# Side-chain changes in an antibody Fv modelled against a DUF1161 protein

The target was a DUF1161 domain-containing protein from Pseudomonadota, possibly represented here by a single domain. Its binding site was a largely helical surface where nonpolar side chains lay among charged and polar ones.

Target sequence: MTSILMALLIGSAGPAFAQDQLRETALQMQAGQQFAEKLIQNALPIGKTGDFQLALKEGKNWECLVRIKNGAGYGTTVTADAESPERACVKAVLALNKEKAL

Starting Fv, heavy chain (HC) and light chain (LC): VH: QVQLVQSGAEVKKPGASVKVSCRASGYTFKLQRDSWVRQAPGQGLEWMGWILPVFSFGDYSQKLQGRVTMTTDTSTNTVYMELRTLQSDDTAVYYCARWPIRINPDTREPSKDVWGQGTTVTVSS VL: DVVMTQSPLSLPVTLGQPASISCRSSQSVSEKDGNNYFNWFQQGPGQSPRRLIYKISKRTSGVPDRFSGSGSGTDFTLKISRVEAEDVGVYYCMQDKDDKYTFGGGTKVEIK

Predicted starting complex, target first:
């Protein structure tokens, strides 16, 4: 947290803007995690479970990793990138099905 | 078995907005994507955007970003497409379509696309 | 933006003869998962469009086997092995890479 705060304070708009952007990013991550949980919960077949990992990468690029549990291990794993956590996870979930869109 | 029924034809003046509805008969899916495609007279198909109605989450074509909004009413199984700041070149037939997502666990998910009947929107001065 | 360019724009055909429609994309339609997100749609006169082909070569349920799709990279082809009267209409290619869609300009198939 300290290094992120210092990077934003050095950044583009001064201390008040840097703190506002950090708060917005944290809110975006939190909302994205709630969205991704709901999305995966509703996307998987009955009796299947999965999880996700959501990360903000450089340049405001979000990555969502989604994987399906297969017994004690994991089966299919997909990652996708987008400009928001919701878009990244939607891309990843839609790509899980090799007959996506059909 | 699943049918998409769209609202009726509209005549609008430049600068106005139009809101077209698309109601699905049948069951509510946990994960469902609905798309909107328009076709100007004598022209080809143009994708406008899609929405995941359960999540109120969608994506729009870059051309229409800022002028189009898609919303849902899950209690009536209805999706709305609103296009603002209409111009004469927005005259078109507007289609909604439901394209299947294979990872949806609902066994009643259709195996092929379902299209609405189209809604003619005429923008004239 | 991915641009889809179809040729020919108009294709008069004789009943029972083959037809071939080309589509070129400005970018690859491949995704990280190794799949190619390329489709063909058909629109009969006064009708809503319908998807004929997805993932380059897979026929949608109920599509006759006289329709076949092929291609790779940026070049794609729809073939009708023996044109029937019901095949009249406009055919569109469409890419859905990254869940942002682009249609080609269309190819009108008509009986000469």

Residues were numbered sequentially along each chain, and antibody residues are marked HC or LC. Each candidate was built from, and compared with, the best design so far, called the baseline. All structures and binding outcomes were computed, and none represents an experimental measurement.

## 1. HC F55E + LC Y54L

HC Phe55, in CDR-H2, packed against target Phe35, Lys38, Leu39 and Asn42, while framework residue LC Tyr54 rested on target Leu102. The candidate underperformed in silico and was dropped. No reliable pose emerged. A carboxylate may have suited the partly nonpolar patch poorly, although the LC change could also have contributed.

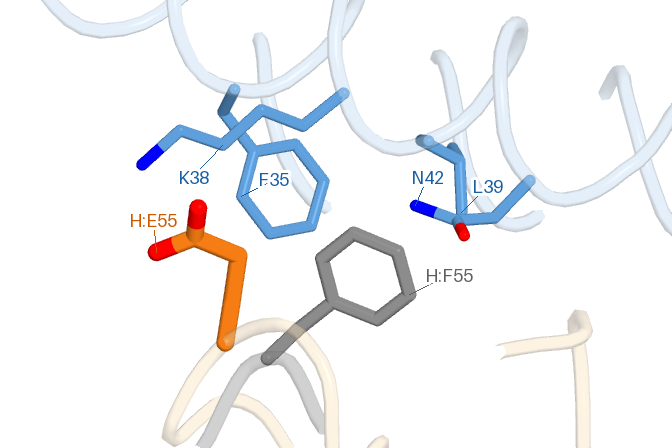
HC F55E beside target Phe35, Lys38, Leu39 and Asn42, with the old side chain gray, the new one orange and the target residues blue. Only one of the repeated predictions is pictured each time, with dashes for its possible hydrogen bonds; some don't hold up in repeat predictions, and the text doesn't count them.

## 2. HC R102V + LC D33N

HC Arg102, in CDR-H3, lay against target Asn97, and LC Asp33, in CDR-L1, grazed target Ala95 and Lys98. Predicted affinity was essentially unchanged, so the baseline stood. In a shifted pose, HC Val102 hydrogen-bonded to Asn97 through its backbone, and LC Asn33 had no stable contact. HC Gly58 gained a backbone hydrogen bond to target Arg87, while LC Tyr54 left target Leu102. The arginine side chain therefore seemed dispensable.

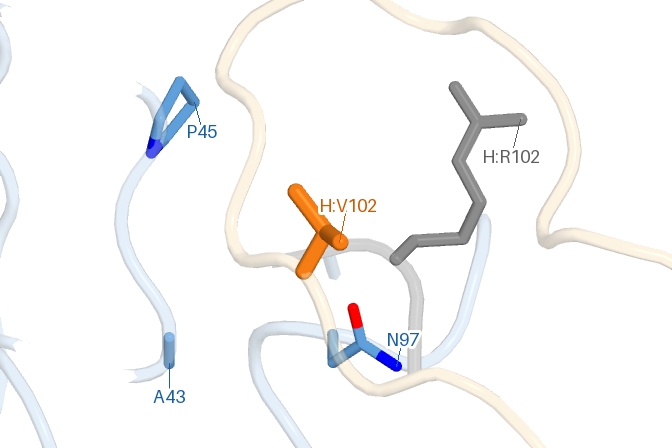
HC R102V near target Ala43, Pro45 and Asn97, with the old binder superposed on the new pose.

## 3. HC V54A + LC D33R

Both original residues were peripheral: HC Val54, in CDR-H2, brushed target Lys38, and LC Asp33 brushed target Ala95 and Lys98. This candidate scored above the baseline and replaced it. HC Ala54 still only skimmed Lys38, and LC Arg33 found no lasting partner. LC Lys100 no longer sat near target Arg87, which may have eased repulsion between positive charges, but the contacts did not show which change was responsible.

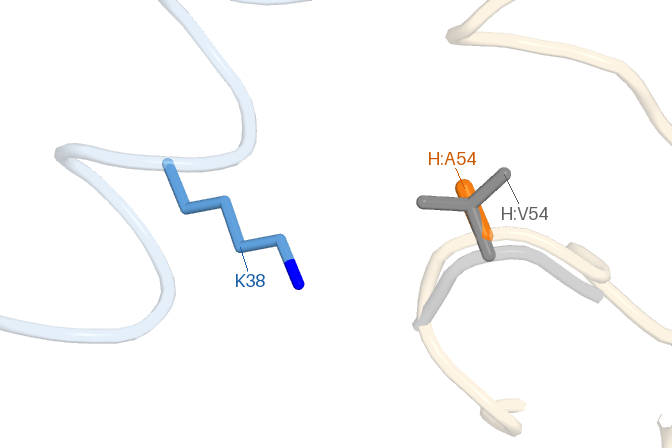
HC V54A next to target Lys38.

## 4. HC P100G + LC D99G

HC Pro100, in CDR-H3, made marginal contact with target Leu102, and LC Asp99, in CDR-L3, packed against target Leu94. Predicted binding was much weaker, and the pair was discarded. The complex could not be modelled with confidence. Glycine removes side-chain packing and frees the backbone, so either loop may have lost a useful shape.

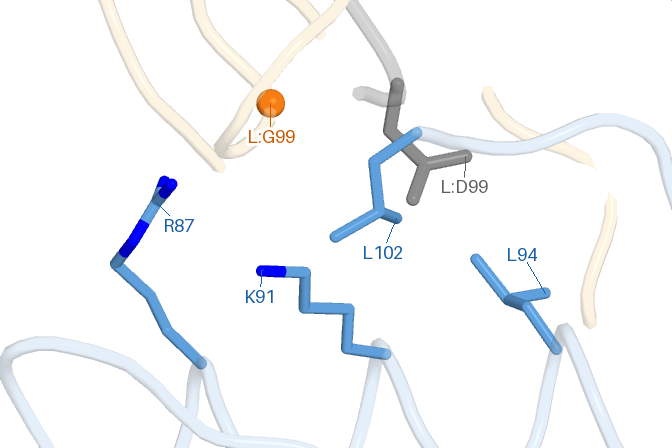
LC D99G with target Arg87, Lys91, Leu94 and Leu102.

## 5. HC R33Y + HC F55S

HC Arg33, in CDR-H1, leaned on target Leu94, and HC Phe55 covered target Phe35, Lys38, Leu39 and Asn42. Together the changes were predicted to be severely damaging, and neither was kept. Without a dependable pose, the cause remained uncertain. Serine, like glutamate earlier, offered little nonpolar surface at HC position 55, but the tyrosine may also have fitted badly.

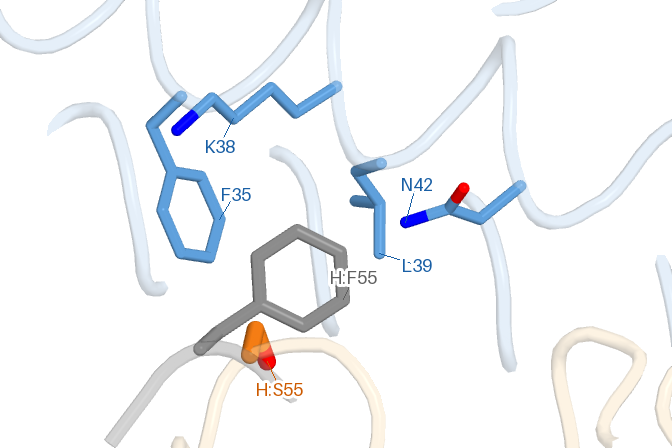
HC F55S facing target Phe35, Lys38, Leu39 and Asn42.

## 6. HC F55V

Here the HC Phe55 ring, lying against target Phe35, Lys38, Leu39 and Asn42, was exchanged on its own. Predicted affinity increased sharply, making this the new baseline. HC Val55 kept the contacts with Phe35, Lys38 and Leu39 but released Asn42. As the pose shifted, Asn42 formed a backbone-to-backbone hydrogen bond with HC Leu31 and packed against HC Ala54, while HC Ile101 reached target Asn97. A smaller but still hydrophobic side chain probably let the neighbouring loops settle closer.

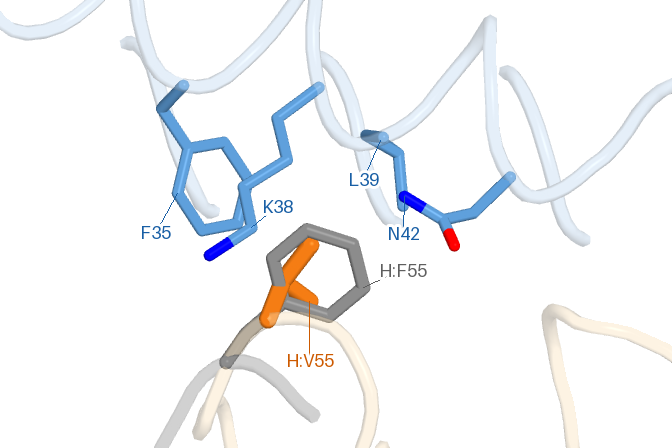
HC F55V with target Phe35, Lys38, Leu39 and Asn42.

## 7. HC L52V

HC Leu52, in CDR-H2, packed against target Val90. The candidate scored far below the baseline and was set aside. It yielded no trustworthy pose. Valine is shorter than leucine and branches nearer the backbone, so it may have failed to reach Val90 or disturbed the loop.

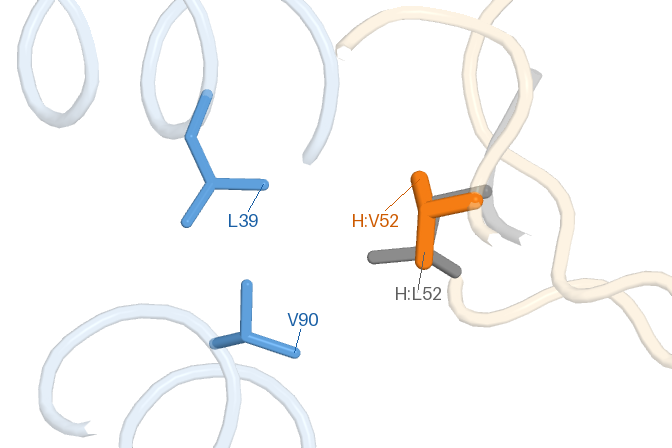
HC L52V near target Leu39 and Val90.

## 8. HC F57N + HC R108Q

HC Phe57, in CDR-H2, spanned target Phe35, Glu86, Arg87 and Val90, whereas HC Arg108, in CDR-H3, hardly reached target Lys98. Predicted affinity decreased steeply, leaving the baseline in place. The binding geometry was unresolved. Replacing a broadly engaged aromatic ring with a small polar amide was the likelier cause, though the changes were not tested separately.

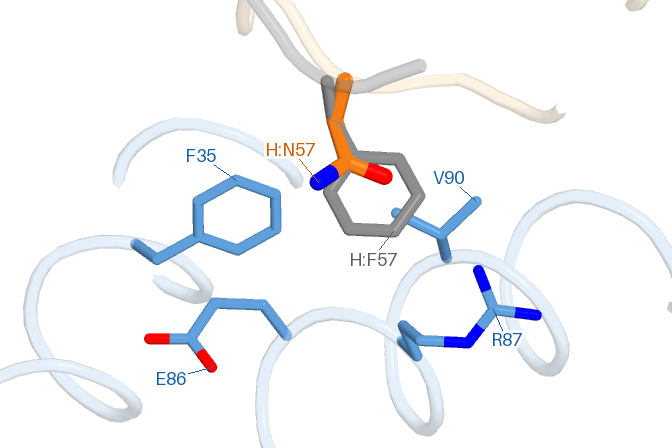
HC F57N among target Phe35, Glu86, Arg87 and Val90.

## 9. HC D106K

HC Asp106, in CDR-H3, formed a salt bridge with target Lys48. Reversing its charge was predicted to be tolerated, without a gain, and was not carried forward. The pose moved, HC Lys106 held no persistent contact, and HC Ile103 parted from target Ile68. The salt bridge apparently contributed little, as is common for ion pairs exposed to water.

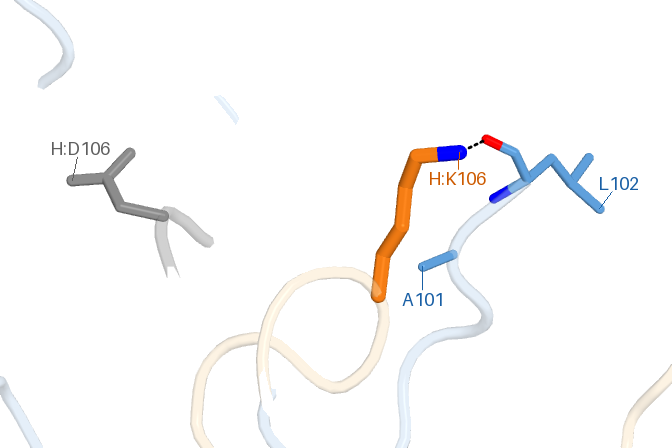
HC D106K with target Ala101 and Leu102, the old binder overlaid on the new pose.

## 10. LC Y101E

LC Tyr101, in CDR-L3, had no consistent contact with the target. The candidate outperformed the baseline in silico and succeeded it. LC Glu101 was likewise out of contact, but the pose shifted: LC Asp96 formed a salt bridge with target Lys98, and LC Tyr54 packed against target Leu102. HC Arg33 also came near Lys98, a potentially repulsive pairing. The benefit was presumably indirect, perhaps through loop positioning or added negative charge near that lysine.

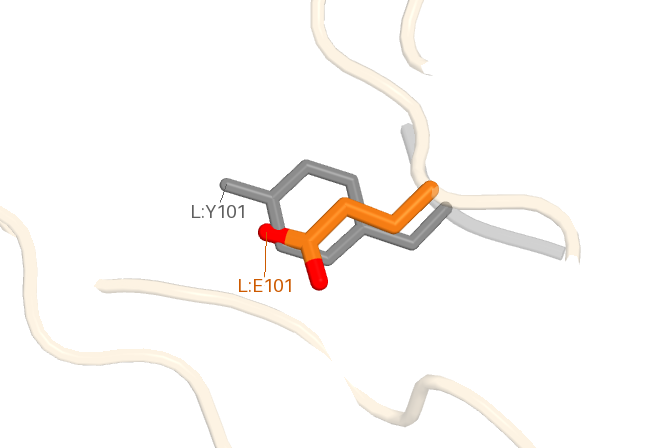
LC Y101E, with no target residue close enough to be drawn.

## 11. HC K30R + LC K55R

HC Lys30, in CDR-H1, hydrogen-bonded to the backbone of target Gln41 and Leu44 and packed against target Asn42. LC Lys55, in CDR-L2, lay against target Glu99 and hydrogen-bonded to its backbone. The candidate scored level with the baseline, which was retained. HC Arg30 reproduced the lysine's contacts, consistent with either basic group serving as a donor. LC Arg55 only grazed target Lys98 and Glu99, and HC Asn104 lost its packing with target Lys48, at no evident net cost.

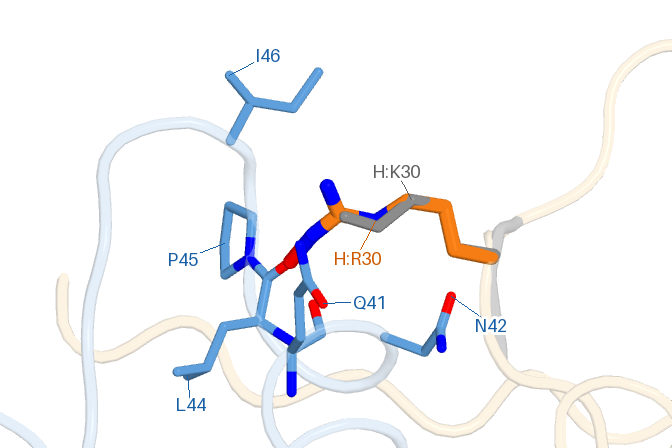
HC K30R alongside target Gln41, Asn42, Leu44, Pro45 and Ile46.

## 12. HC L31W + HC I101N

HC Leu31, in CDR-H1, contacted target Leu39, Asn42 and Ala43, with a main-chain hydrogen bond to Asn42. HC Ile101, in CDR-H3, packed against target Leu94 and Asn97. Predicted binding was weaker, so neither change was adopted. HC Trp31 extended to target Val93 and Leu94 but lost the hydrogen bond, and HC Asn101 merely brushed Ala43 and Asn97. HC Ile103 lost its backbone bond to Ala43 and its packing with Val93. The bulky indole may have crowded CDR-H3, or the polar asparagine may have supported it poorly.

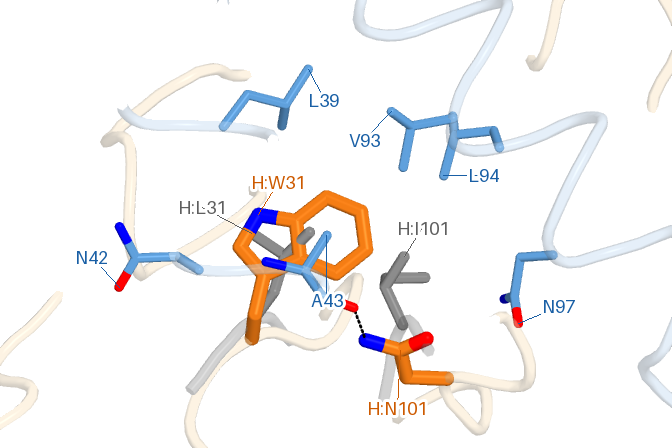
HC L31W + HC I101N with target Leu39, Asn42, Ala43, Val93, Leu94 and Asn97.

## 13. HC I101V + HC R102I

HC Ile101 rested on target Leu94 and Asn97, and HC Arg102 hydrogen-bonded to Asn97 through its backbone. The combination was predicted to be advantageous and became the baseline. HC Val101 and HC Ile102 preserved those contacts, and the isoleucine added packing against target Pro45. HC Phe29 reached target Ala43 and Pro45, while HC Asn104 traded its Pro45 contact for a hydrogen bond to the target Thr49 backbone. Better nonpolar coverage of Pro45 plausibly helped, although neither change was isolated.

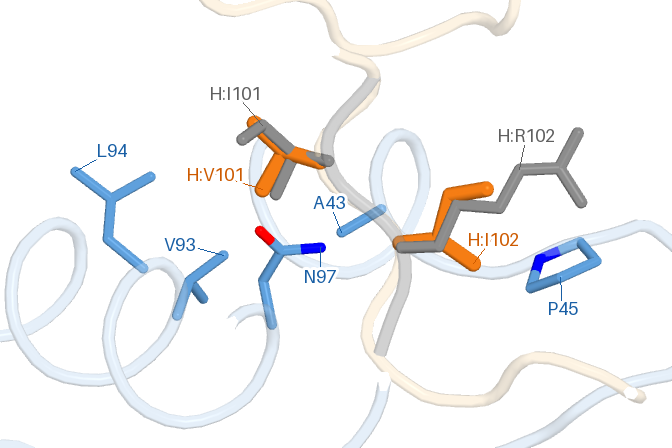
HC I101V + HC R102I with target Ala43, Pro45, Val93, Leu94 and Asn97.

## 14. HC N104G

HC Asn104, in CDR-H3, packed against target Lys48 and Ile68 and hydrogen-bonded to the target Thr49 backbone. Predicted affinity held about steady, and the baseline kept its asparagine. HC Gly104 made only glancing contacts, but HC Ile102, Ile103 and Asp106 gained packing with target Leu44, Ile68 and Pro45, respectively. These gains may have offset the missing side chain and the contacts that HC Phe29 and Lys30 gave up.

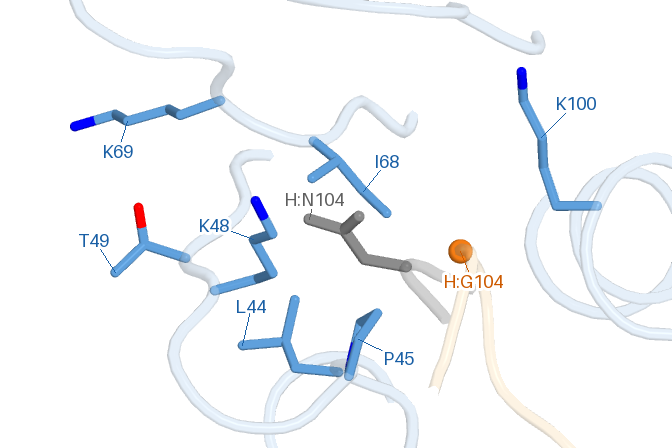
HC N104G near target Pro45, Lys48, Thr49 and Ile68.

## 15. HC F57P + HC I103L

HC Phe57 bridged target Phe35, Glu86, Arg87 and Val90. HC Ile103, in CDR-H3, sat among target Ala43, Leu44, Val93, Leu96 and Asn97, with a backbone hydrogen bond to Ala43. The candidate underperformed in silico and was rejected. HC Leu103 kept most contacts, exchanging Leu44 for target Ile68, whereas HC Pro57 reached only Phe35. HC Leu31 also lost its backbone bond to target Asn42. As with F57N, removal of the ring was the more probable cause, though this remained unproven.

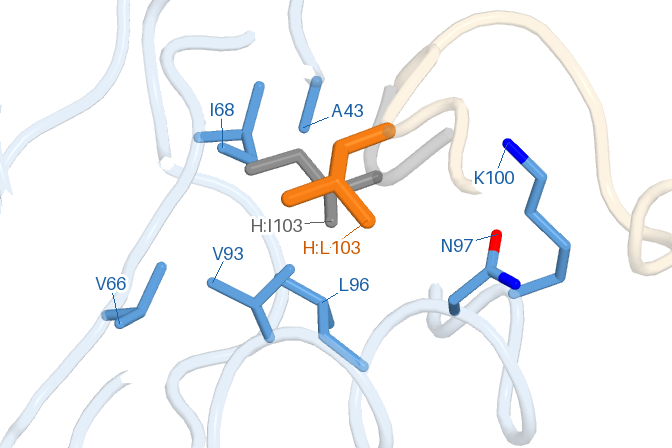
HC I103L among target Ala43, Ile68, Val93, Leu96 and Asn97.

## Final design and preferences of the target

Candidate 13 was the best design overall, carrying HC V54A + F55V + I101V + R102I and LC D33R + Y101E. It scored far above the starting Fv, with a confidently predicted interface.

Final sequence: VH: QVQLVQSGAEVKKPGASVKVSCRASGYTFKLQRDSWVRQAPGQGLEWMGWILPAVSFGDYSQKLQGRVTMTTDTSTNTVYMELRTLQSDDTAVYYCARWPVIINPDTREPSKDVWGQGTTVTVSS VL: DVVMTQSPLSLPVTLGQPASISCRSSQSVSEKRGNNYFNWFQQGPGQSPRRLIYKISKRTSGVPDRFSGSGSGTDFTLKISRVEAEDVGVYYCMQDKDDKETFGGGTKVEIK

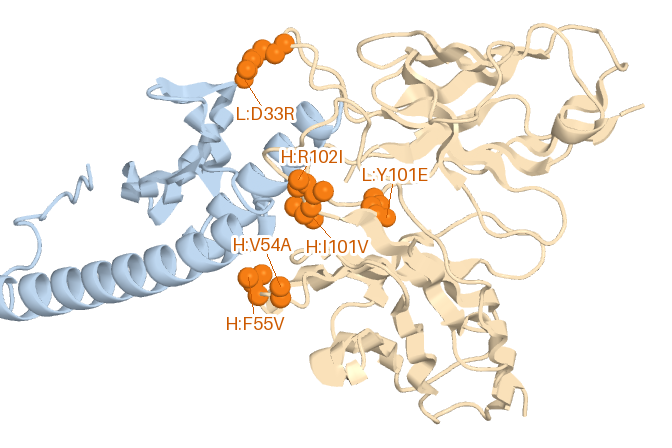
The final complex, with the target pale blue, the binder pale orange and side chains that differ from the start shown as orange spheres.

The predictions favored hydrophobic side chains sized to their positions. In CDR-H2, this meant compact HC Val55 against target Phe35 and Leu39, HC Leu52 against target Val90, and probably an aromatic HC Phe57 across Phe35, Arg87 and Val90. In CDR-H3, aliphatic residues at HC 101 to 103 covered target Pro45, Val93, Leu94 and Leu96. The favored pose also held backbone hydrogen bonds from HC Leu31 to target Asn42 and HC Ile103 to target Ala43, with LC Asp96 and Asp99 pairing with target Lys98. HC positions 30, 104 and 106 appeared more permissive.

The predictions argued most directly against shortening HC Leu52 to valine. On evidence from paired changes only, they also advised against polar residues at HC 55, 57 or 101, proline at HC 57, tryptophan at HC 31, and glycine at HC 100 or LC 99.